An arginine on a loop of the target, a bacterial enoyl-CoA hydratase, lay between two helices of the 75-residue starting minibinder and touched both. Every structure and outcome described here was computed, and none was measured.

Target: METIDYEVRGQIGYLTLRRPERLNAISHEMLRELRQFFDDRHRDYPTRVIIVTGAGRGFCAGLDLKAGPEQGNWQPNVGPIQNSYTFQEDIAELVIKMRRCPQPIIAAVNGPATGGGLSIAIASDMRIGTENARFACSFLNLGLSGCDVGSSYHLPKLIGASWSADMIYSGRIVDSAEAKEIGLLNRIVPQEDLIATCTKIAEGWIARSSPMGLRLSKEVLNETVTGVSMENALKLENRNQILAGATADSTESRSAWAEKRDPVWRDH

Starting binder: MKKTITSYADLLAAIDEADENAEDEDEADITSIAANLLINKFGQTGTAVIEEKEDGIHFTEEDLDNIIDDYFFGK

Computed backbone of the complex, before any changes:
Amino acid sequence: METIDYEVRGQIGYLTLRRPERLNAISHEMLRELRQFFDDRHRDYPTRVIIVTGAGRGFCAGLDLKAGPEQGNWQPNVGPIQNSYTFQEDIAELVIKMRRCPQPIIAAVNGPATGGGLSIAIASDMRIGTENARFACSFLNLGLSGCDVGSSYHLPKLIGASWSADMIYSGRIVDSAEAKEIGLLNRIVPQEDLIATCTKIAEGWIARSSPMGLRLSKEVLNETVTGVSMENALKLENRNQILAGATADSTESRSAWAEKRDPVWRDH
Amino acid sequence: MKKTITSYADLLAAIDEADENAEDEDEADITSIAANLLINKFGQTGTAVIEEKEDGIHFTEEDLDNIIDDYFFGK
């Protein structure tokens, strides 16, 4: 891969956006690579948690919008409007792919996360940042709607409707201290501790959960949006608990507890 | 020489000049990212600062770093 790096260490996948000279802006190639990356996670059972970060001084400055789409620069066999619309669908679908990704995703926000980069950060399950983390919904400055790439879906769930409206309507930069205060960031840590902190959190999740139990937990959390009734969410939870309880890993968990040792997960 | 732009029309003209002056894909990429940040800075403050060079307006890696510092960090 040319615009992203991926490394697995133990049971943790480390995804790094690697266009540091371009503030990790999403090019056509990066979009293609990210879409494939998250699709490939669906049967990647050895990988339990994904950590996403940016190389260099930024997390992701959003979509790399070179001057106007050329005829055929994304979809060569359709007109300019159809090409632009298909590109819009494909970048928006990245947010869907991140939510469908079976592994929990921790965003290690090392610097600015704006536009589509904000969308990646808020589509993640958890966000840990540095003092250099910056967030902005900058779409209105382009004469477009301020709601794009899942921002109107995820942002209010994290910071409430009122702060979401402020961020979206103003396009202003939210610094790390404010981001922590309003609920965008779970923690702020020094730059040198960022990946180690995310790793420690991921290790804790891995140590205390069966692989299937963790995947099912993310799946249910995704289904409990406002469109799903409490009764239907509980029916799904009930079935998942019976399925998880029937695994060998569930038996191992109980044995390890009784023997005061760490469980050995086998995804069986 | 640094030039403070206080008109959106002048900002767009400067961006158009930089885009026309871009010699390859790397310069076009830099220009695209710089333009986005400059437009956002202008939307927030009503001004943008551009380095005008002897051969016209174009953006280097150093120019982009300076734009990042100004927009995101107030430097």

That arginine, R22, formed salt bridges with binder D26 on helix 2 and E61 on helix 3. Each trial mutated the best design so far, the incumbent.

Trial 1 made D19M/N40T/E61N/I68Q. Binder D19, on helix 1, had no steady contact, N40 on helix 2 grazed target S138 and N141, E61 paired with target R22, and I68 on helix 3 rested against target L23 and R57. The mutations were predicted to leave a poorer binder than the incumbent. T40 settled against target N141, but N61 only hydrogen-bonded to target R22, and Q68 lost target R57. Loosening both arginine contacts probably outweighed the gains.

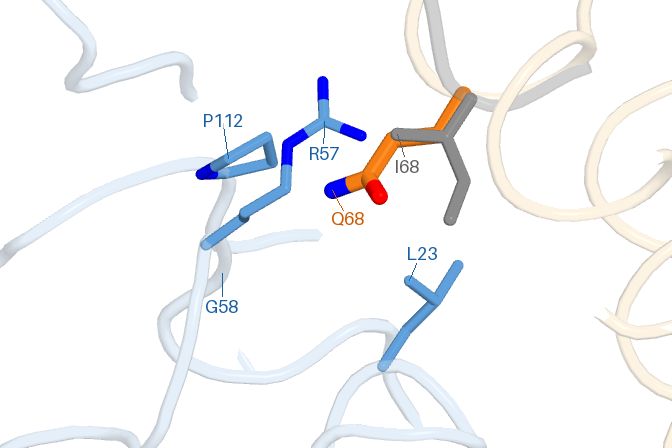
I68Q near target L23, R57 and P112, with the old side chain gray, the new one orange and target residues blue. Dashes in these pictures mark polar contacts in a single prediction; the discussion ignores those that don't recur across predictions.

Trial 2 made D29N/F73Q. Binder D29 lay against target R22, near the like charge of target D64, while F73 on helix 3 covered target P112, N132 and R134. The modelled interaction lost much of its strength. The variant could not be placed reliably, so contacts could not explain why.

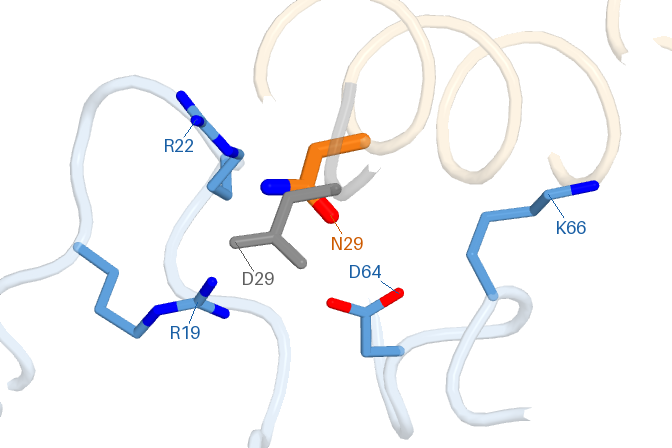
D29N among target R19, R22, D64 and K66.

Trial 3 made D29E/E61D/L64I/D69E. Binder D29 and E61 touched target R22, L64 brushed target E21, and D69 formed a salt bridge with target R57. The model said the interface weakened. The salt bridges at binder positions 61 and 69 survived, and E29 added others to target R19 and R22, though it remained near target D64. These contacts did not account for the loss.

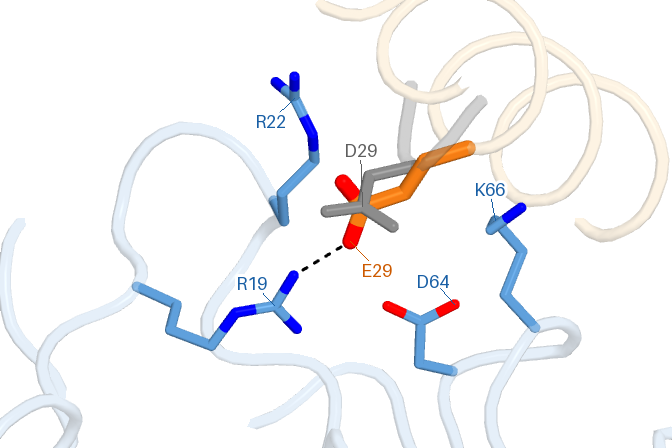
D29E among target R19, R22, D64 and K66.

Trial 4, I68V/D69L, changed the isoleucine lying on target L23 and R57 and the aspartate paired with that arginine. The prediction was a poorer binder. V68 kept only target L23, and L69 made no lasting contact. Leucine cannot balance an arginine's charge, which made the missing salt bridge the likely cost.

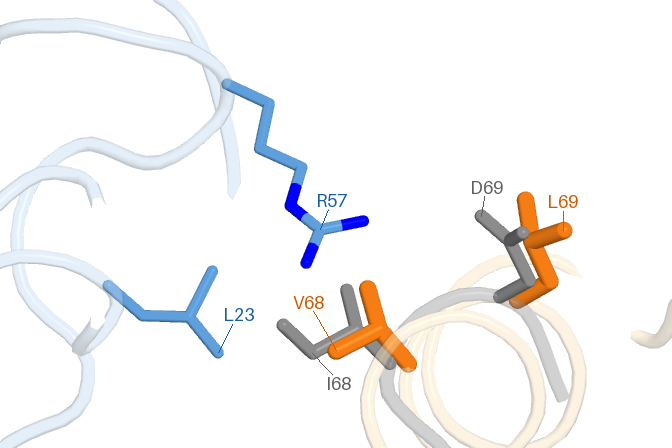
I68V/D69L beside target L23 and R57.

Trial 5 made F42Y/E51Y/I57V/I68E. Of these binder residues, only I68 had steady contacts, with target L23 and R57. The computed interaction lost strength against the incumbent. E68 kept target L23 and formed a salt bridge with target R57, while the others still made no steady contact. Stripping water from the new charge may have cost more than it repaid, or the other mutations may have disturbed the fold.

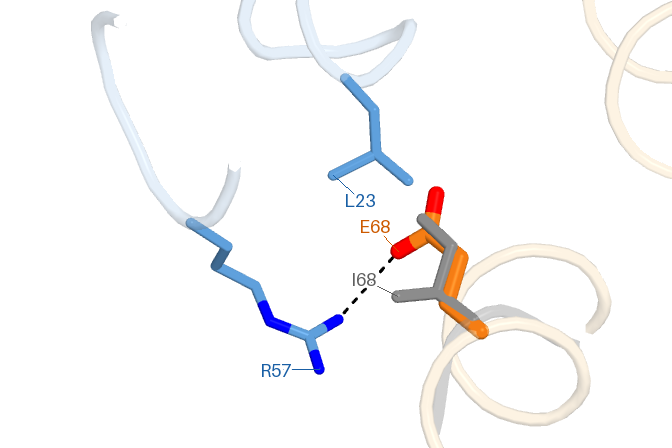
I68E beside target L23 and R57.

Trial 6, A28Q/L64N, replaced residues that only skimmed target K66 and E21, respectively. The model said the interface weakened greatly. No trustworthy placement emerged, leaving the cause unclear, although asparagine is a poor helix former and might have unsettled helix 3.

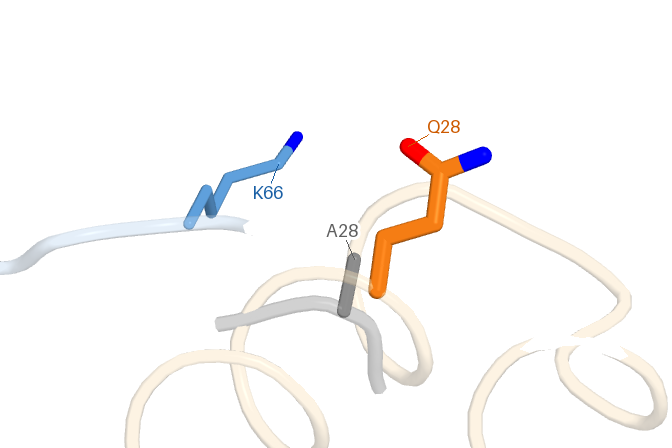
A28Q near target K66, with the variant laid onto the earlier design's pose.

Trial 7 made N36L/F73Y. Binder N36, on helix 2, scarcely reached target A61, L63 and L142, and F73 covered target P112, N132 and R134. The pair was predicted to give a better binder, which became the incumbent. L36 nestled against target L65 and L142, while Y73 hydrogen-bonded to the backbone of target N132. Leucine plausibly suited those nonpolar neighbours, and tyrosine added a hydroxyl without giving up the ring. Either mutation could have supplied the gain.

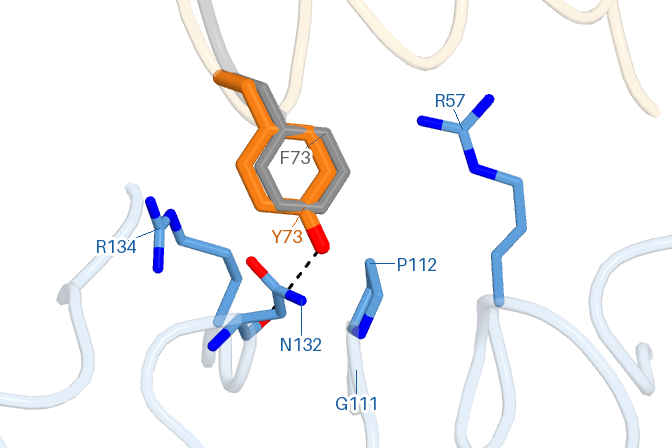
F73Y near target P112, N132 and R134.

Trial 8 made D19M/I30V. Binder D19 had no regular partner, and I30 lightly touched target R22. The predicted interaction kept about the same strength, and the incumbent stayed. M19 reached target K66 and V30 still grazed target R22. A contact with a flexible lysine was perhaps worth little.

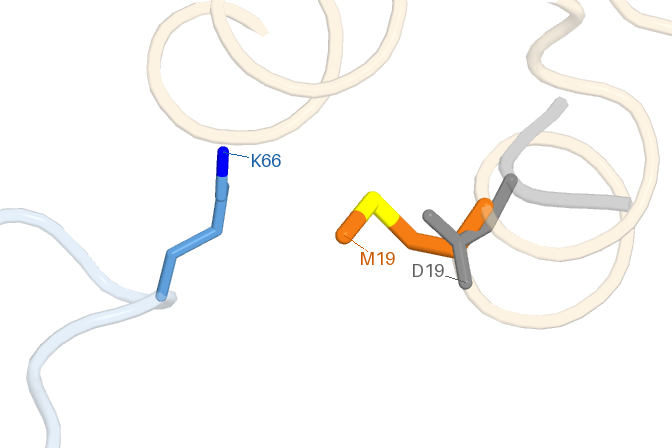
D19M near target K66.

Trial 9, I33V/I68A, shortened two isoleucines, the first lying on target R22 and the second on target L23 and R57. The model said the interface strengthened, and both mutations were carried forward. V33 kept its contact, whereas A68 hardly reached its old partners. Binder I30 now pressed on target R22 and binder E61 on target E21, although F72 lost its packing against target R134. Smaller side chains may have let the helices seat more closely.

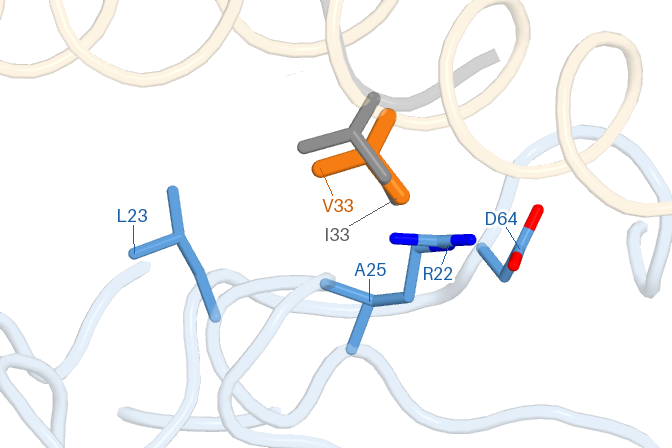
I33V near target R22, L23, A25 and D64.

Trial 10 made A9S/A28K/G43A/E61D. Binder A9, on helix 1, had no steady contact, A28 and G43 on helix 2 grazed target K66 and N141, respectively, and E61 touched target E21 and paired with target R22. The variant was predicted to be a better binder and became the incumbent. A43 rested on target N141, D61 kept the salt bridge, and S9 and K28 gained nothing. Alanine in place of glycine may have steadied the helix while adding contact, but its effect was not isolated.

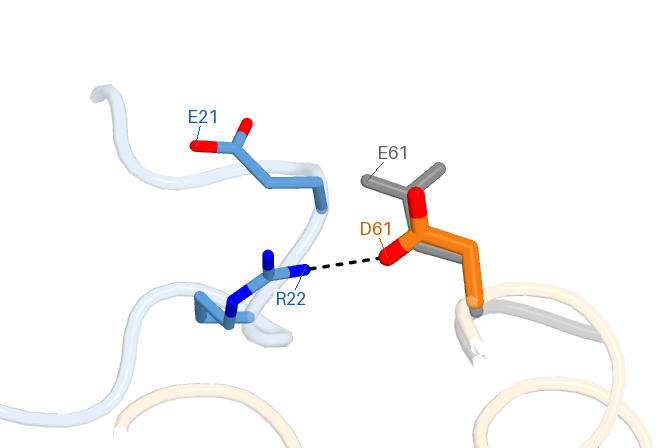
E61D beside target E21 and R22.

Trial 11 made D26A/I30T/N40E/A43M, all on helix 2. Binder D26 and I30 held target R22 by charge and packing, while N40 hydrogen-bonded to target N141 and A43 lay against it. The computed interaction lost a great deal of strength. A26 and T30 offered target R22 only hydrogen bonds, E40 turned to target S138, and M43 stayed on target N141. Binder I39 also left target L142. The lost salt bridge and nonpolar packing probably both mattered.

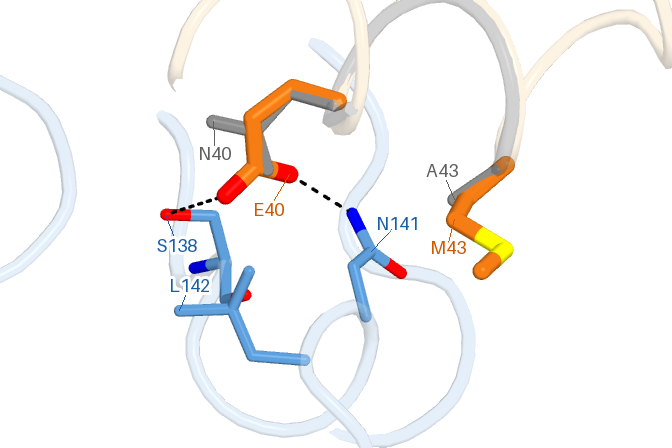
N40E/A43M near target S138, N141 and L142.

Trial 12 made E25W/Y71L. Binder E25, on helix 2, formed a salt bridge with target K66, and Y71 on helix 3 leaned on target I173. The model said the interface weakened. Both replacements only brushed those partners, and binder Q44 lost hydrogen bonds to target N141 and S170. Tryptophan lacked the charge, and leucine presumably lacked the reach.

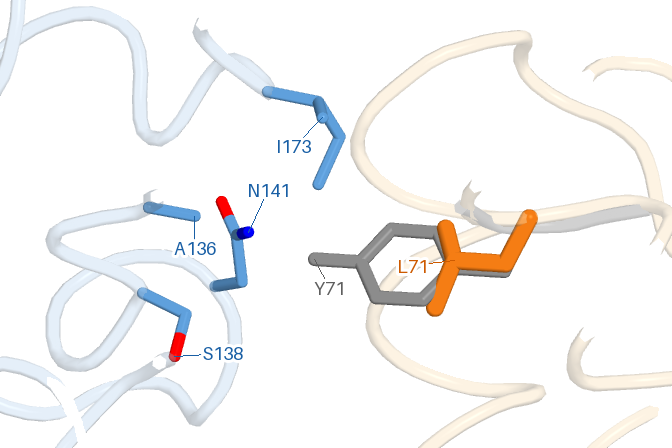
Y71L near target A136, S138, N141 and I173.

Trial 13 made D69E/F72L. Binder D69 paired with target R57, while F72 sat against target P112, T114 and I173 and made a backbone hydrogen bond to target R134. The prediction was a far poorer binder. E69 retained the salt bridge, but L72 kept only target P112, and neighbouring Y73 lost target N132. Leucine likely could not fill the space the ring had occupied.

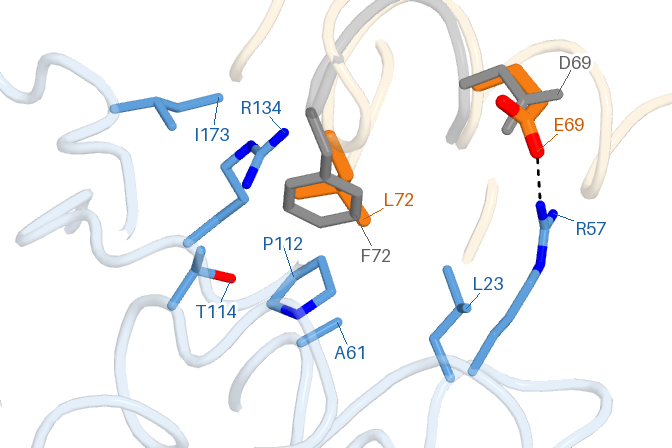
D69E/F72L near target R57, P112, T114, R134 and I173.

Trial 14 made L37A/Q44M/D61T/F72Y. Binder L37 skimmed target L23 and A61, and Q44 hydrogen-bonded to target N141 and the backbone of target S170 and G171. Binder D61 paired with target R22, and F72 lay on target P112, T114 and I173. The modelled interaction fell far below the incumbent's strength. Y72 kept the ring's contacts and hydrogen-bonded to target T114, but M44 merely rested on target I173, and A37 and T61 had no steady partners. The missing hydrogen bonds and salt bridge seemed the likeliest causes.

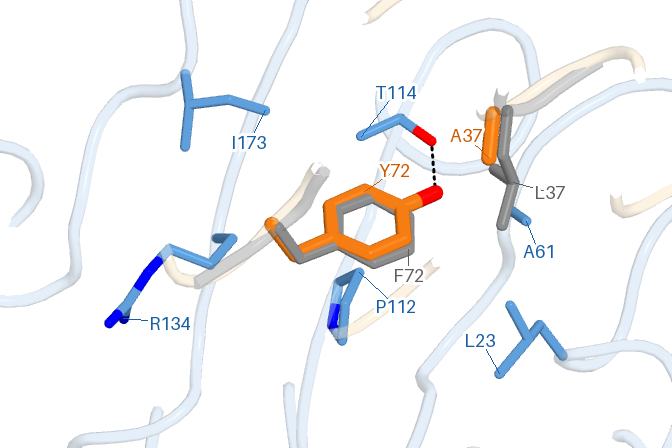
L37A/F72Y near target L23, A61, P112, T114 and I173.

Trial 15 made E25D/N40Q/D61N/D69Q. Binder E25, D61 and D69 formed salt bridges with target K66, R22 and R57, respectively, and N40 hydrogen-bonded to target N141. The model said the interface weakened sharply. D25 and Q69 barely reached their partners, N61 made only a hydrogen bond, and Q40 shifted to target S138. As in trial 11, binder I39 left target L142. Giving up so much charge pairing probably drove the loss.

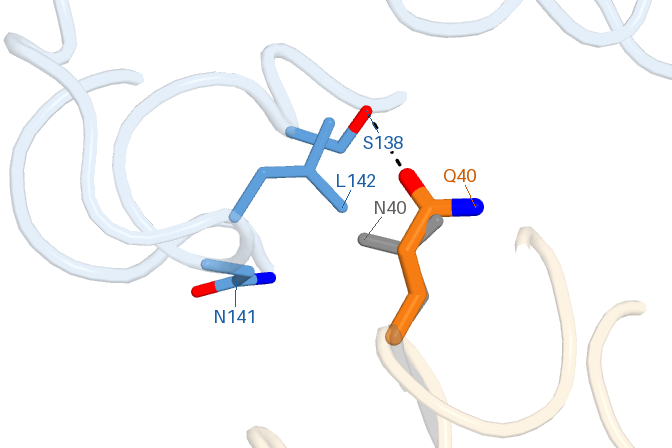
N40Q near target S138, N141 and L142.

The best design was the incumbent from trial 10, carrying A9S/A28K/I33V/N36L/G43A/E61D/I68A/F73Y. It was predicted to bind far better than the start, with a confidently modelled interface.

Final binder: MKKTITSYSDLLAAIDEADENAEDEDEKDITSVAALLLINKFAQTGTAVIEEKEDGIHFTDEDLDNIADDYFYGK

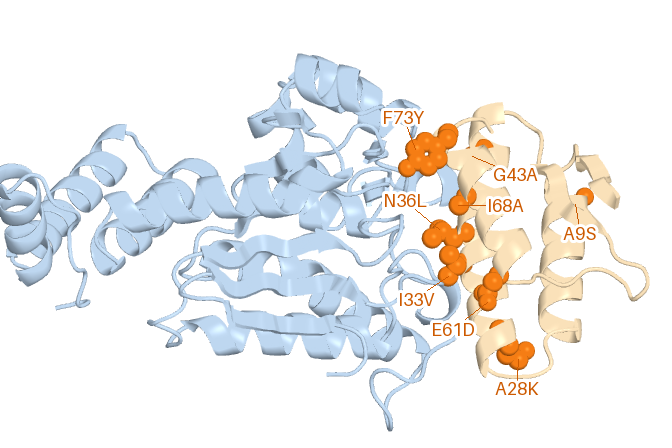
The final complex, with the target pale blue, the binder pale orange and side chains that differ from the start as orange spheres.

The predictions favored acidic binder residues facing the target's positive charges: E25 and D29 at target K66, D26 and D61 at target R22, and D65 and D69 at target R57. Along helix 2, they favored nonpolar L36 and I39 at target L142, a small A43 at target N141, and hydrogen bonds from S32, N40 and Q44. On helix 3, they favored aromatic rings at binder positions 71 to 73, spread across target I173, T114, P112 and N132. Smaller side chains at binder positions 33 and 68 helped in combination.

The predictions went against variants that neutralized those acids, replaced the rings, lengthened binder N40 or put a large polar residue at position 68, and extra salt bridges alone did not ensure a gain. Because every trial combined mutations, each single-position preference remained an inference.